Interviewer: The target is an oxidized purine nucleoside triphosphate hydrolase from Candidatus Kaiserbacteria, or possibly one domain of it: MQVTVCFLLREEKVCLAQKRRTYGIGLWNGYGGRVKDGEFVEACAIRETHEESSVHVSPDNLVKTAVVRIYRGGEFQYELHVFLARTWEGEPQESEEMGPPRWFRFNRLGALPLLDMFSDDLVWLPRALSGEKFEADAYLSLEGDATDRVVFRKATFR

The starting binder is a nanobody, numbered sequentially rather than by an antibody scheme: QVQLQESGGGLVQAGGSLRLSCAVSGSIVSDLHMDWYRQAPGKQRELVASLLSIGATFYADSVKGRFTITRDNAKNTVYLQMNSLKPEDTAVYYCHAEPDRSKGKVYGVDYWGQGTQVTVSS

Folding the sequences together gives this model.
Amino acid sequence: MQVTVCFLLREEKVCLAQKRRTYGIGLWNGYGGRVKDGEFVEACAIRETHEESSVHVSPDNLVKTAVVRIYRGGEFQYELHVFLARTWEGEPQESEEMGPPRWFRFNRLGALPLLDMFSDDLVWLPRALSGEKFEADAYLSLEGDATDRVVFRKATFR
Amino acid sequence: QVQLQESGGGLVQAGGSLRLSCAVSGSIVSDLHMDWYRQAPGKQRELVASLLSIGATFYADSVKGRFTITRDNAKNTVYLQMNSLKPEDTAVYYCHAEPDRSKGKVYGVDYWGQGTQVTVSS
Repeated sequence: MQVTVCFLLREEKVCLAQKRRTYGIGLWNGYGGRVKDGEFVEACAIRETHEESSVHVSPDNLVKTAVVRIYRGGEFQYELHVFLARTWEGEPQESEEMGPPRWFRFNRLGALPLLDMFSDDLVWLPRALSGEKFEADAYLSLEGDATDRVVFRKATFR
Repeated sequence: QVQLQESGGGLVQAGGSLRLSCAVSGSIVSDLHMDWYRQAPGKQRELVASLLSIGATFYADSVKGRFTITRDNAKNTVYLQMNSLKPEDTAVYYCHAEPDRSKGKVYGVDYWGQGTQVTVSS
């Protein structure tokens, strides 16, 4: 299973919203969802961002920064494709799936709401938001509420 | 109910061109994410081109630069212009649609056309 997340960046801030539905209700995240069978990964990122926030990111402004593979209790769960965008049309708005957007500084330690995000975000998300390109394997606890380790690898995507 | 009707398939020589059409009824085409898939004999169905409701387009690497997906909102129709055709492009081509969730609360619904045969002779 493949999943996308797109983070909208403005200066030194990232747009996050609280999830209203599905896995991770109440946690802060970027905009994204499951890649449908046969769907292009980049198309999914743009489609989900628009459907969840009303924002249109042009393909030329979508930057892939990471691929994170998620494991729970040693069992593979999904592959997360992480995108950044600094240019878009429209302003983020809440939707039925994502709450009111909020802007968080990501260039200062402790400014992100990491304790109210997925536990693995604490480890890899600051590096992704800084523009570092990587692949990673994130090993979560069996319950999925804590991260045991993240193993980083050199990106194979360009 | 949304219905998709493909047309424009046929036999063409390698290097030739063909334009497929997908007429949409039961919905405004710009409220849909539109795709073209193809399936060759003995192979898995593959996504060839996508046109999101907001206008963004995407192509499989095997067809980039040769195929173009477009839509005509006045005719409620999506097109696949296929240029520089190769024998490897021989397949049944399917139109596929899925509602844009920002246009209404519709989940897990998609629509398929019946397919149109494209045969590229060497």

Where do they meet?

Designer: Around a target helix bearing I46, R47 and E51, flanked by loops carrying F40 and H56. The binder's CDR2 and nearby framework lie against F40, I46 and P59, while CDR1 and CDR3 meet charged residues. All structures and outcomes here are model predictions, and experiments might disagree.

Interviewer: The binder's H33, in CDR1, rests against target R47 and hydrogen-bonds to E51. Is H33Y tighter, looser or the same?

Designer: Much looser, by prediction. No reliable bound arrangement emerges. Tyrosine may be too long to fit where histidine serves both neighbours.

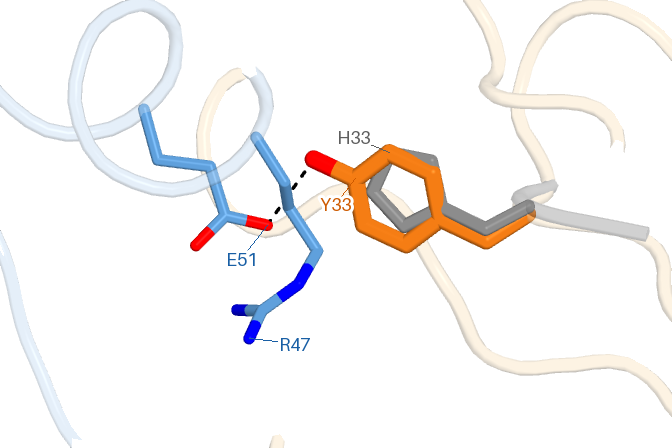
H33Y beside target R47 and E51, with the old side chain gray, the new one orange and target residues blue. These views use one predicted model apiece and draw its polar contacts as dashes; the text goes by what most predictions agree on, which may be fewer bonds.

Interviewer: In CDR3, S102 only grazes target H50 and E51. Does S102A improve the fit?

Designer: No, predicted binding is about unchanged. Alanine grazes the same pair, so the hydroxyl seems to matter little. We keep serine.

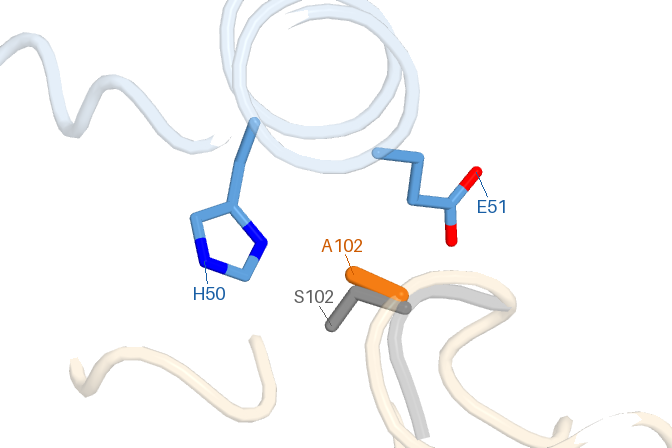
S102A near target H50 and E51.

Interviewer: The binder's S50, in CDR2, sits against target F40. Would S50G gain or lose affinity?

Designer: It is predicted to lose a great deal, and the model cannot place the binder with confidence. Glycine probably leaves a gap beside the ring and loosens the backbone.

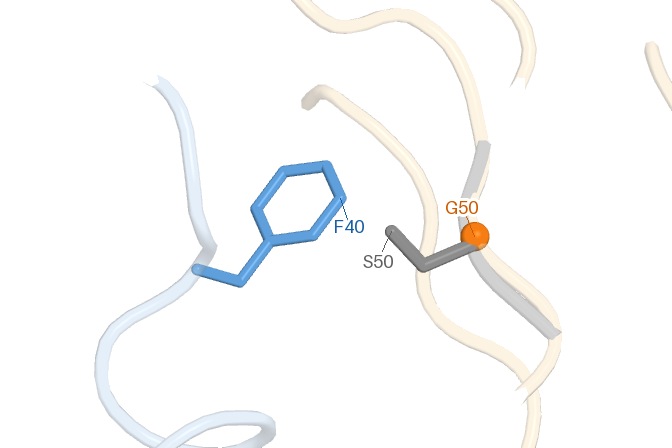
S50G near target F40.

Interviewer: F58, also in CDR2, spans target F40, E42, A43, I46 and P59. What happens with F58V?

Designer: Predicted binding deteriorates sharply, again without a dependable pose. Valine is presumably too small to cover that broad, mostly nonpolar patch.

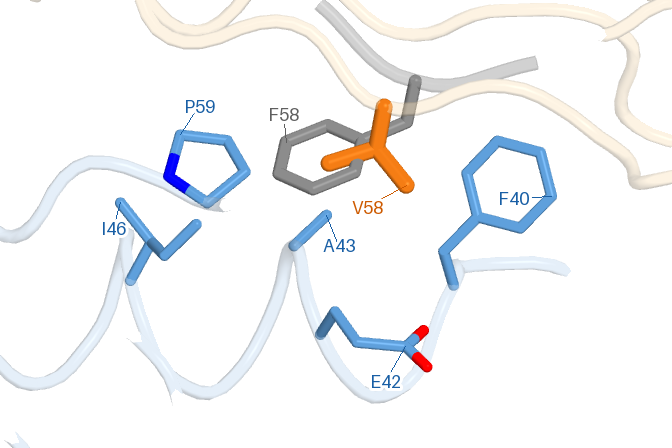
F58V among target F40, E42, A43, I46 and P59.

Interviewer: Suppose S50T replaces the serine touching target F40. Is that a poorer binder?

Designer: No, a far better one in the model. Threonine still meets F40, and its extra methyl may fill space beside the ring, which would fit the glycine result. The binder's Y107 loses a hydrogen bond to target R21, but S50T becomes the best design so far.

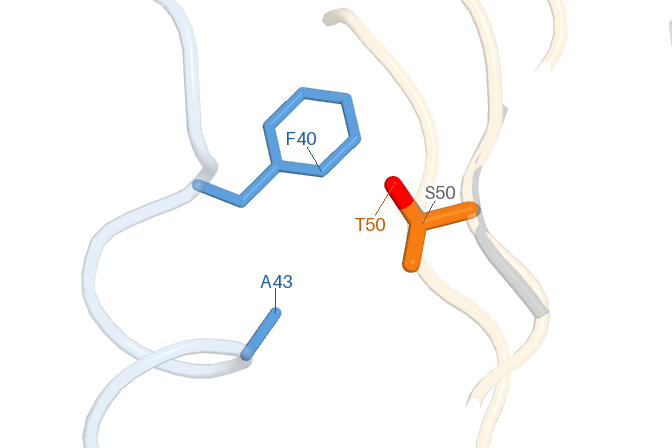
S50T beside target F40 and A43.

Interviewer: R101, in CDR3, makes salt bridges with target E48, E51 and E97. It also lies against E51 with a backbone hydrogen bond, near the like-charged R47. Your verdict on R101Y?

Designer: Far looser in the prediction, with no trustworthy pose. A neutral, rigid ring likely suits this cluster of acids poorly.

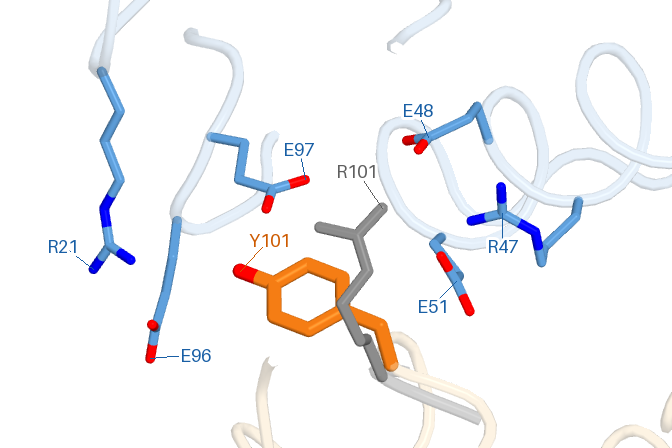
R101Y laid onto the earlier pose, with target R47, E48, E51 and E97 among the residues drawn.

Interviewer: Does F58Y improve the fit over the target patch from F40 to P59 that phenylalanine covers?

Designer: No, computed binding worsens greatly, and the binder's placement becomes uncertain. Only a hydroxyl is added, so I infer there is no room or polar partner for it.

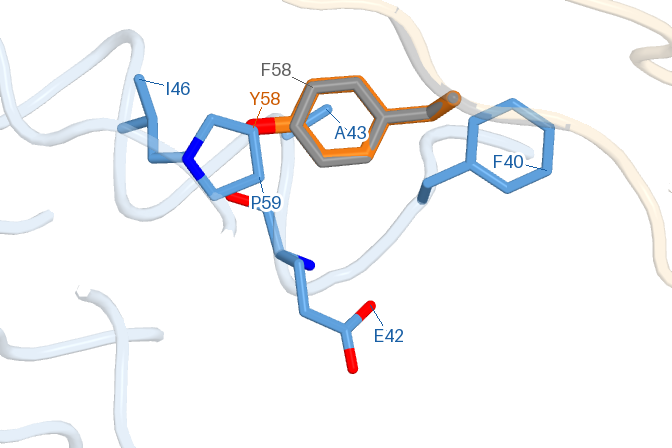
F58Y laid onto the earlier pose, among target F40, E42, A43, I46 and P59.

Interviewer: I54, in CDR2, leans on target H50 and H56. Is I54Q likely to gain or lose affinity?

Designer: A large loss is predicted. Glutamine keeps the target's H56 but lets go of H50. A branched, nonpolar side chain seems better at touching both rings.

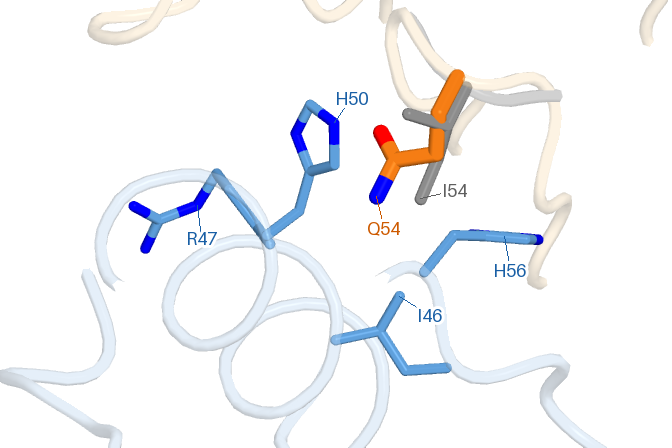
I54Q near target I46, R47, H50 and H56.

Interviewer: F58's contacts include the acidic target residue E42. What happens with F58K?

Designer: Modelled binding falls steeply. Lysine touches F40, E42 and A43 without forming a salt bridge, and loses I46 and P59, probably the costly part. The binder's Y107 regains its bond to R21, which is no rescue.

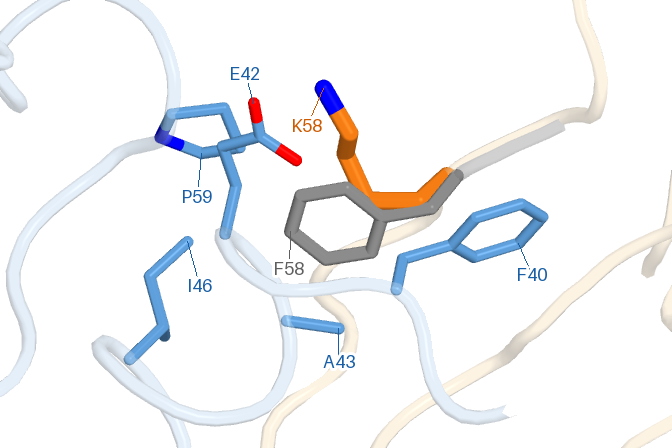
F58K among target F40, E42, A43, I46 and P59.

Interviewer: Suppose R101K replaces the arginine bridging three target glutamates. A poorer binder?

Designer: No, it is predicted to be about as good. The salt bridges disappear, while the packing and backbone bond to E51 remain, as does the nearness to R47. Set beside tyrosine, this suggests a flexible, positive side chain matters more than particular bridges. Arginine stays.

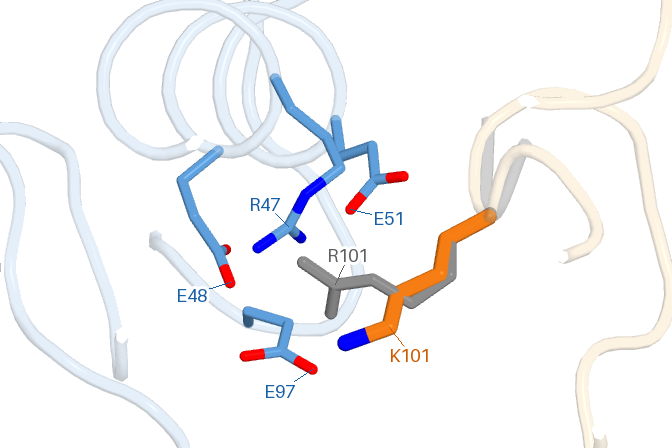
R101K among target R47, E48, E51 and E97.

Interviewer: The binder's A56, in CDR2, touches target P59. Is A56D tighter, looser or the same?

Designer: Tighter, by prediction. Aspartate keeps P59 and adds a hydrogen bond to the target's H56. The binder's Y107 also bonds to and rests on R21, so the gain may have several sources. S50T+A56D is now the best design so far.

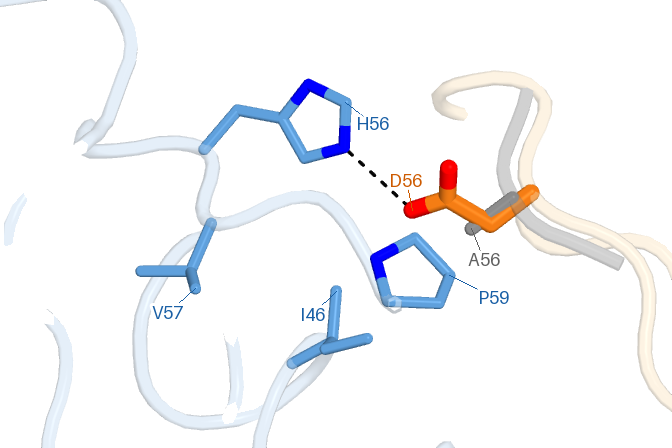
A56D near target I46, H56, V57 and P59.

Interviewer: L52, in CDR2, lies on target I46 and R47. Does L52V improve complementarity?

Designer: No, predicted binding is much worse. Valine reaches R47 but not I46, and the binder's Y107 loses R21. Leucine's extra length appears necessary to span this part of the helix.

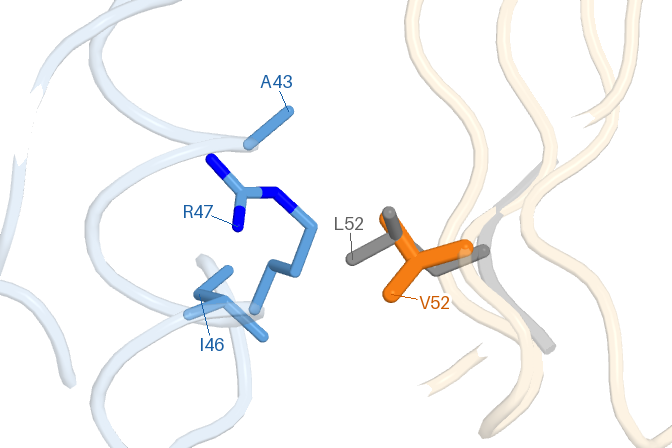
L52V beside target A43, I46 and R47.

Interviewer: Y107, in CDR3, hydrogen-bonds to target R21 and packs against it. Would Y107D gain or lose affinity?

Designer: It is expected to gain. Yet aspartate makes no lasting contact with the target, and the binder's K105 stops packing against target E96, so the contacts don't explain the result. S50T+A56D+Y107D becomes the best design so far.

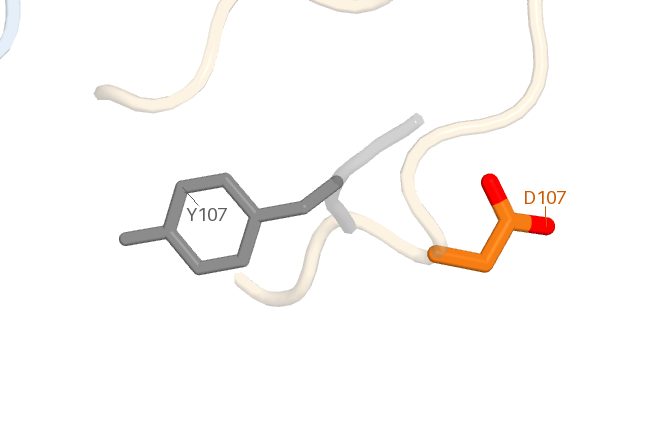
Y107D, with the old binder laid onto the new pose and no target residue close enough to draw.

Interviewer: The binder's D56 bonds to target H56 and touches P59. What happens with D56R?

Designer: Predicted binding deteriorates badly. Arginine keeps both contacts and adds packing on target H56 and S58, so the hydrogen bond alone is not enough. Its bulk or reversed charge may be the trouble.

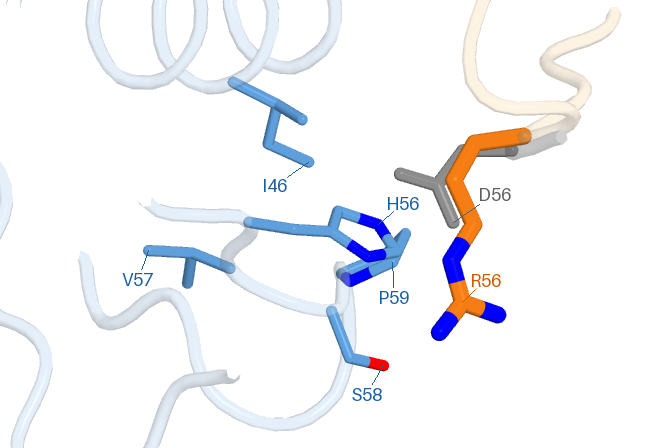
D56R near target H56, V57, S58 and P59.

Interviewer: Suppose F58I replaces the ring lying across target F40, I46, P59 and their neighbours. Is the binder poorer?

Designer: Yes, far poorer in the model. Like lysine, isoleucine keeps F40, E42 and A43 but misses I46 and P59. The binder's L52 also slips off target R47. Being hydrophobic seems insufficient without phenylalanine's flat shape and reach.

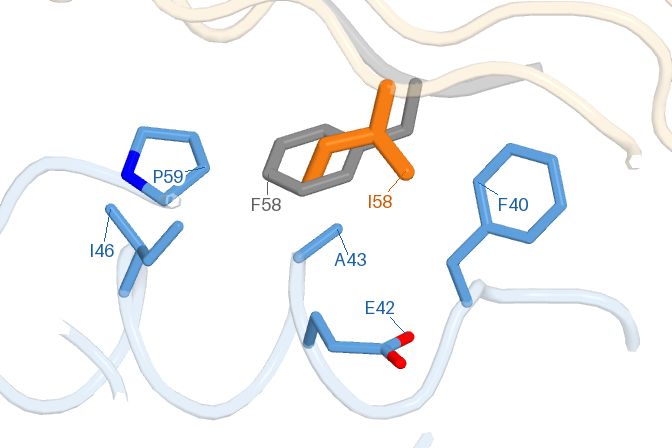
F58I among target F40, E42, A43, I46 and P59.

Interviewer: H33 touches target R47 and bonds to E51. What is the verdict on H33E?

Designer: Much looser, as computed. Glutamate forms a salt bridge with R47, and the binder's S102 settles against E51. But position 33 loses its own E51 bond and puts negative charge near target E39. These acidic surroundings probably outweigh the new bridge.

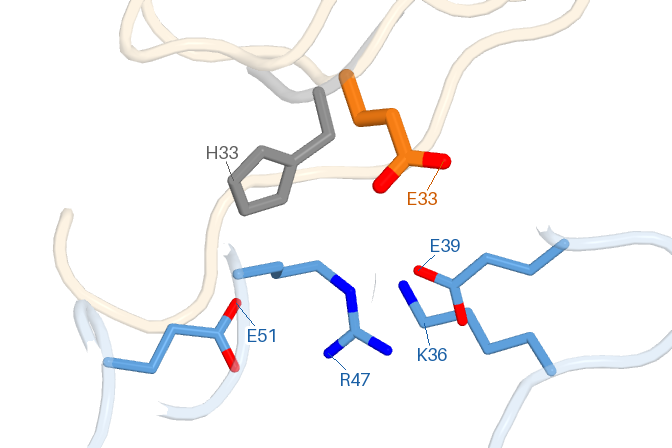
H33E among target K36, E39, R47 and E51.

Interviewer: D100, in CDR3, sits close to the like-charged target E51. Does D100H improve the match?

Designer: No, predicted binding worsens. Histidine removes that repulsion, bonds to target H50 and packs against H50 and E51, while the binder's L52 picks up A43. Those contacts don't account for the loss. Perhaps aspartate helps shape its own loop.

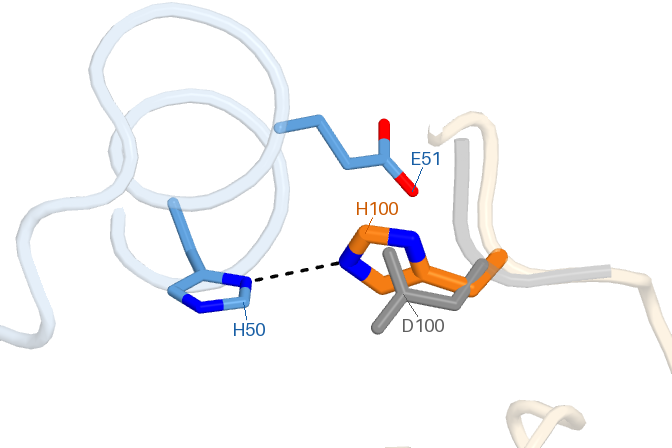
D100H beside target H50 and E51.

Interviewer: Would D56G gain or lose affinity, replacing the aspartate that meets target H56 and P59?

Designer: A heavy loss is predicted. Glycine gives up the hydrogen bond and scarcely brushes P59. Taken with alanine and arginine, this suggests the position needs a compact side chain, preferably one that accepts a hydrogen bond.

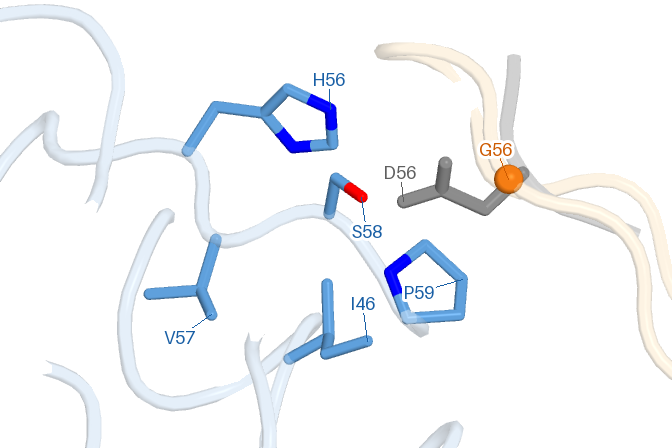
D56G near target H56, V57, S58 and P59.

Interviewer: Which design comes out best overall?

Designer: S50T+A56D+Y107D, predicted to bind far better than the start, with a confidently modelled interface: QVQLQESGGGLVQAGGSLRLSCAVSGSIVSDLHMDWYRQAPGKQRELVATLLSIGDTFYADSVKGRFTITRDNAKNTVYLQMNSLKPEDTAVYYCHAEPDRSKGKVDGVDYWGQGTQVTVSS

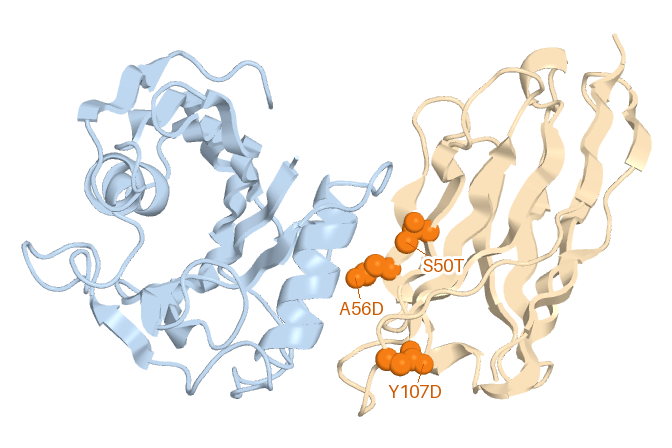
The final complex, with the target pale blue, the binder pale orange and the side chains that differ from the start as orange spheres.

Interviewer: So what does this target want from a binder?

Designer: The predictions favor closely fitted CDR2 side chains. That means phenylalanine at 58, reaching from target F40 to I46 and P59, threonine at 50 against F40, leucine at 52 across I46 and R47, and isoleucine at 54 touching both target histidines. At binder position 56, they favor a short acid bonded to the target's H56.

On the charged side, they favor histidine at 33 and arginine or lysine at 101, both engaging target E51. Aspartate is preferred at 100 and 107 for reasons the contacts leave unclear, while 102 accepts serine or alanine. Framework L47 and A60 on target F40, and the binder's E98 bridging target K36, persist but are untested.

The predictions argue against trimming the CDR2 side chains, swapping F58 even for tyrosine, and putting tyrosine at 33 or 101. They also warn against judging an edit by its new contacts, since H33E, D56R and D100H all make some and are all predicted to bind worse.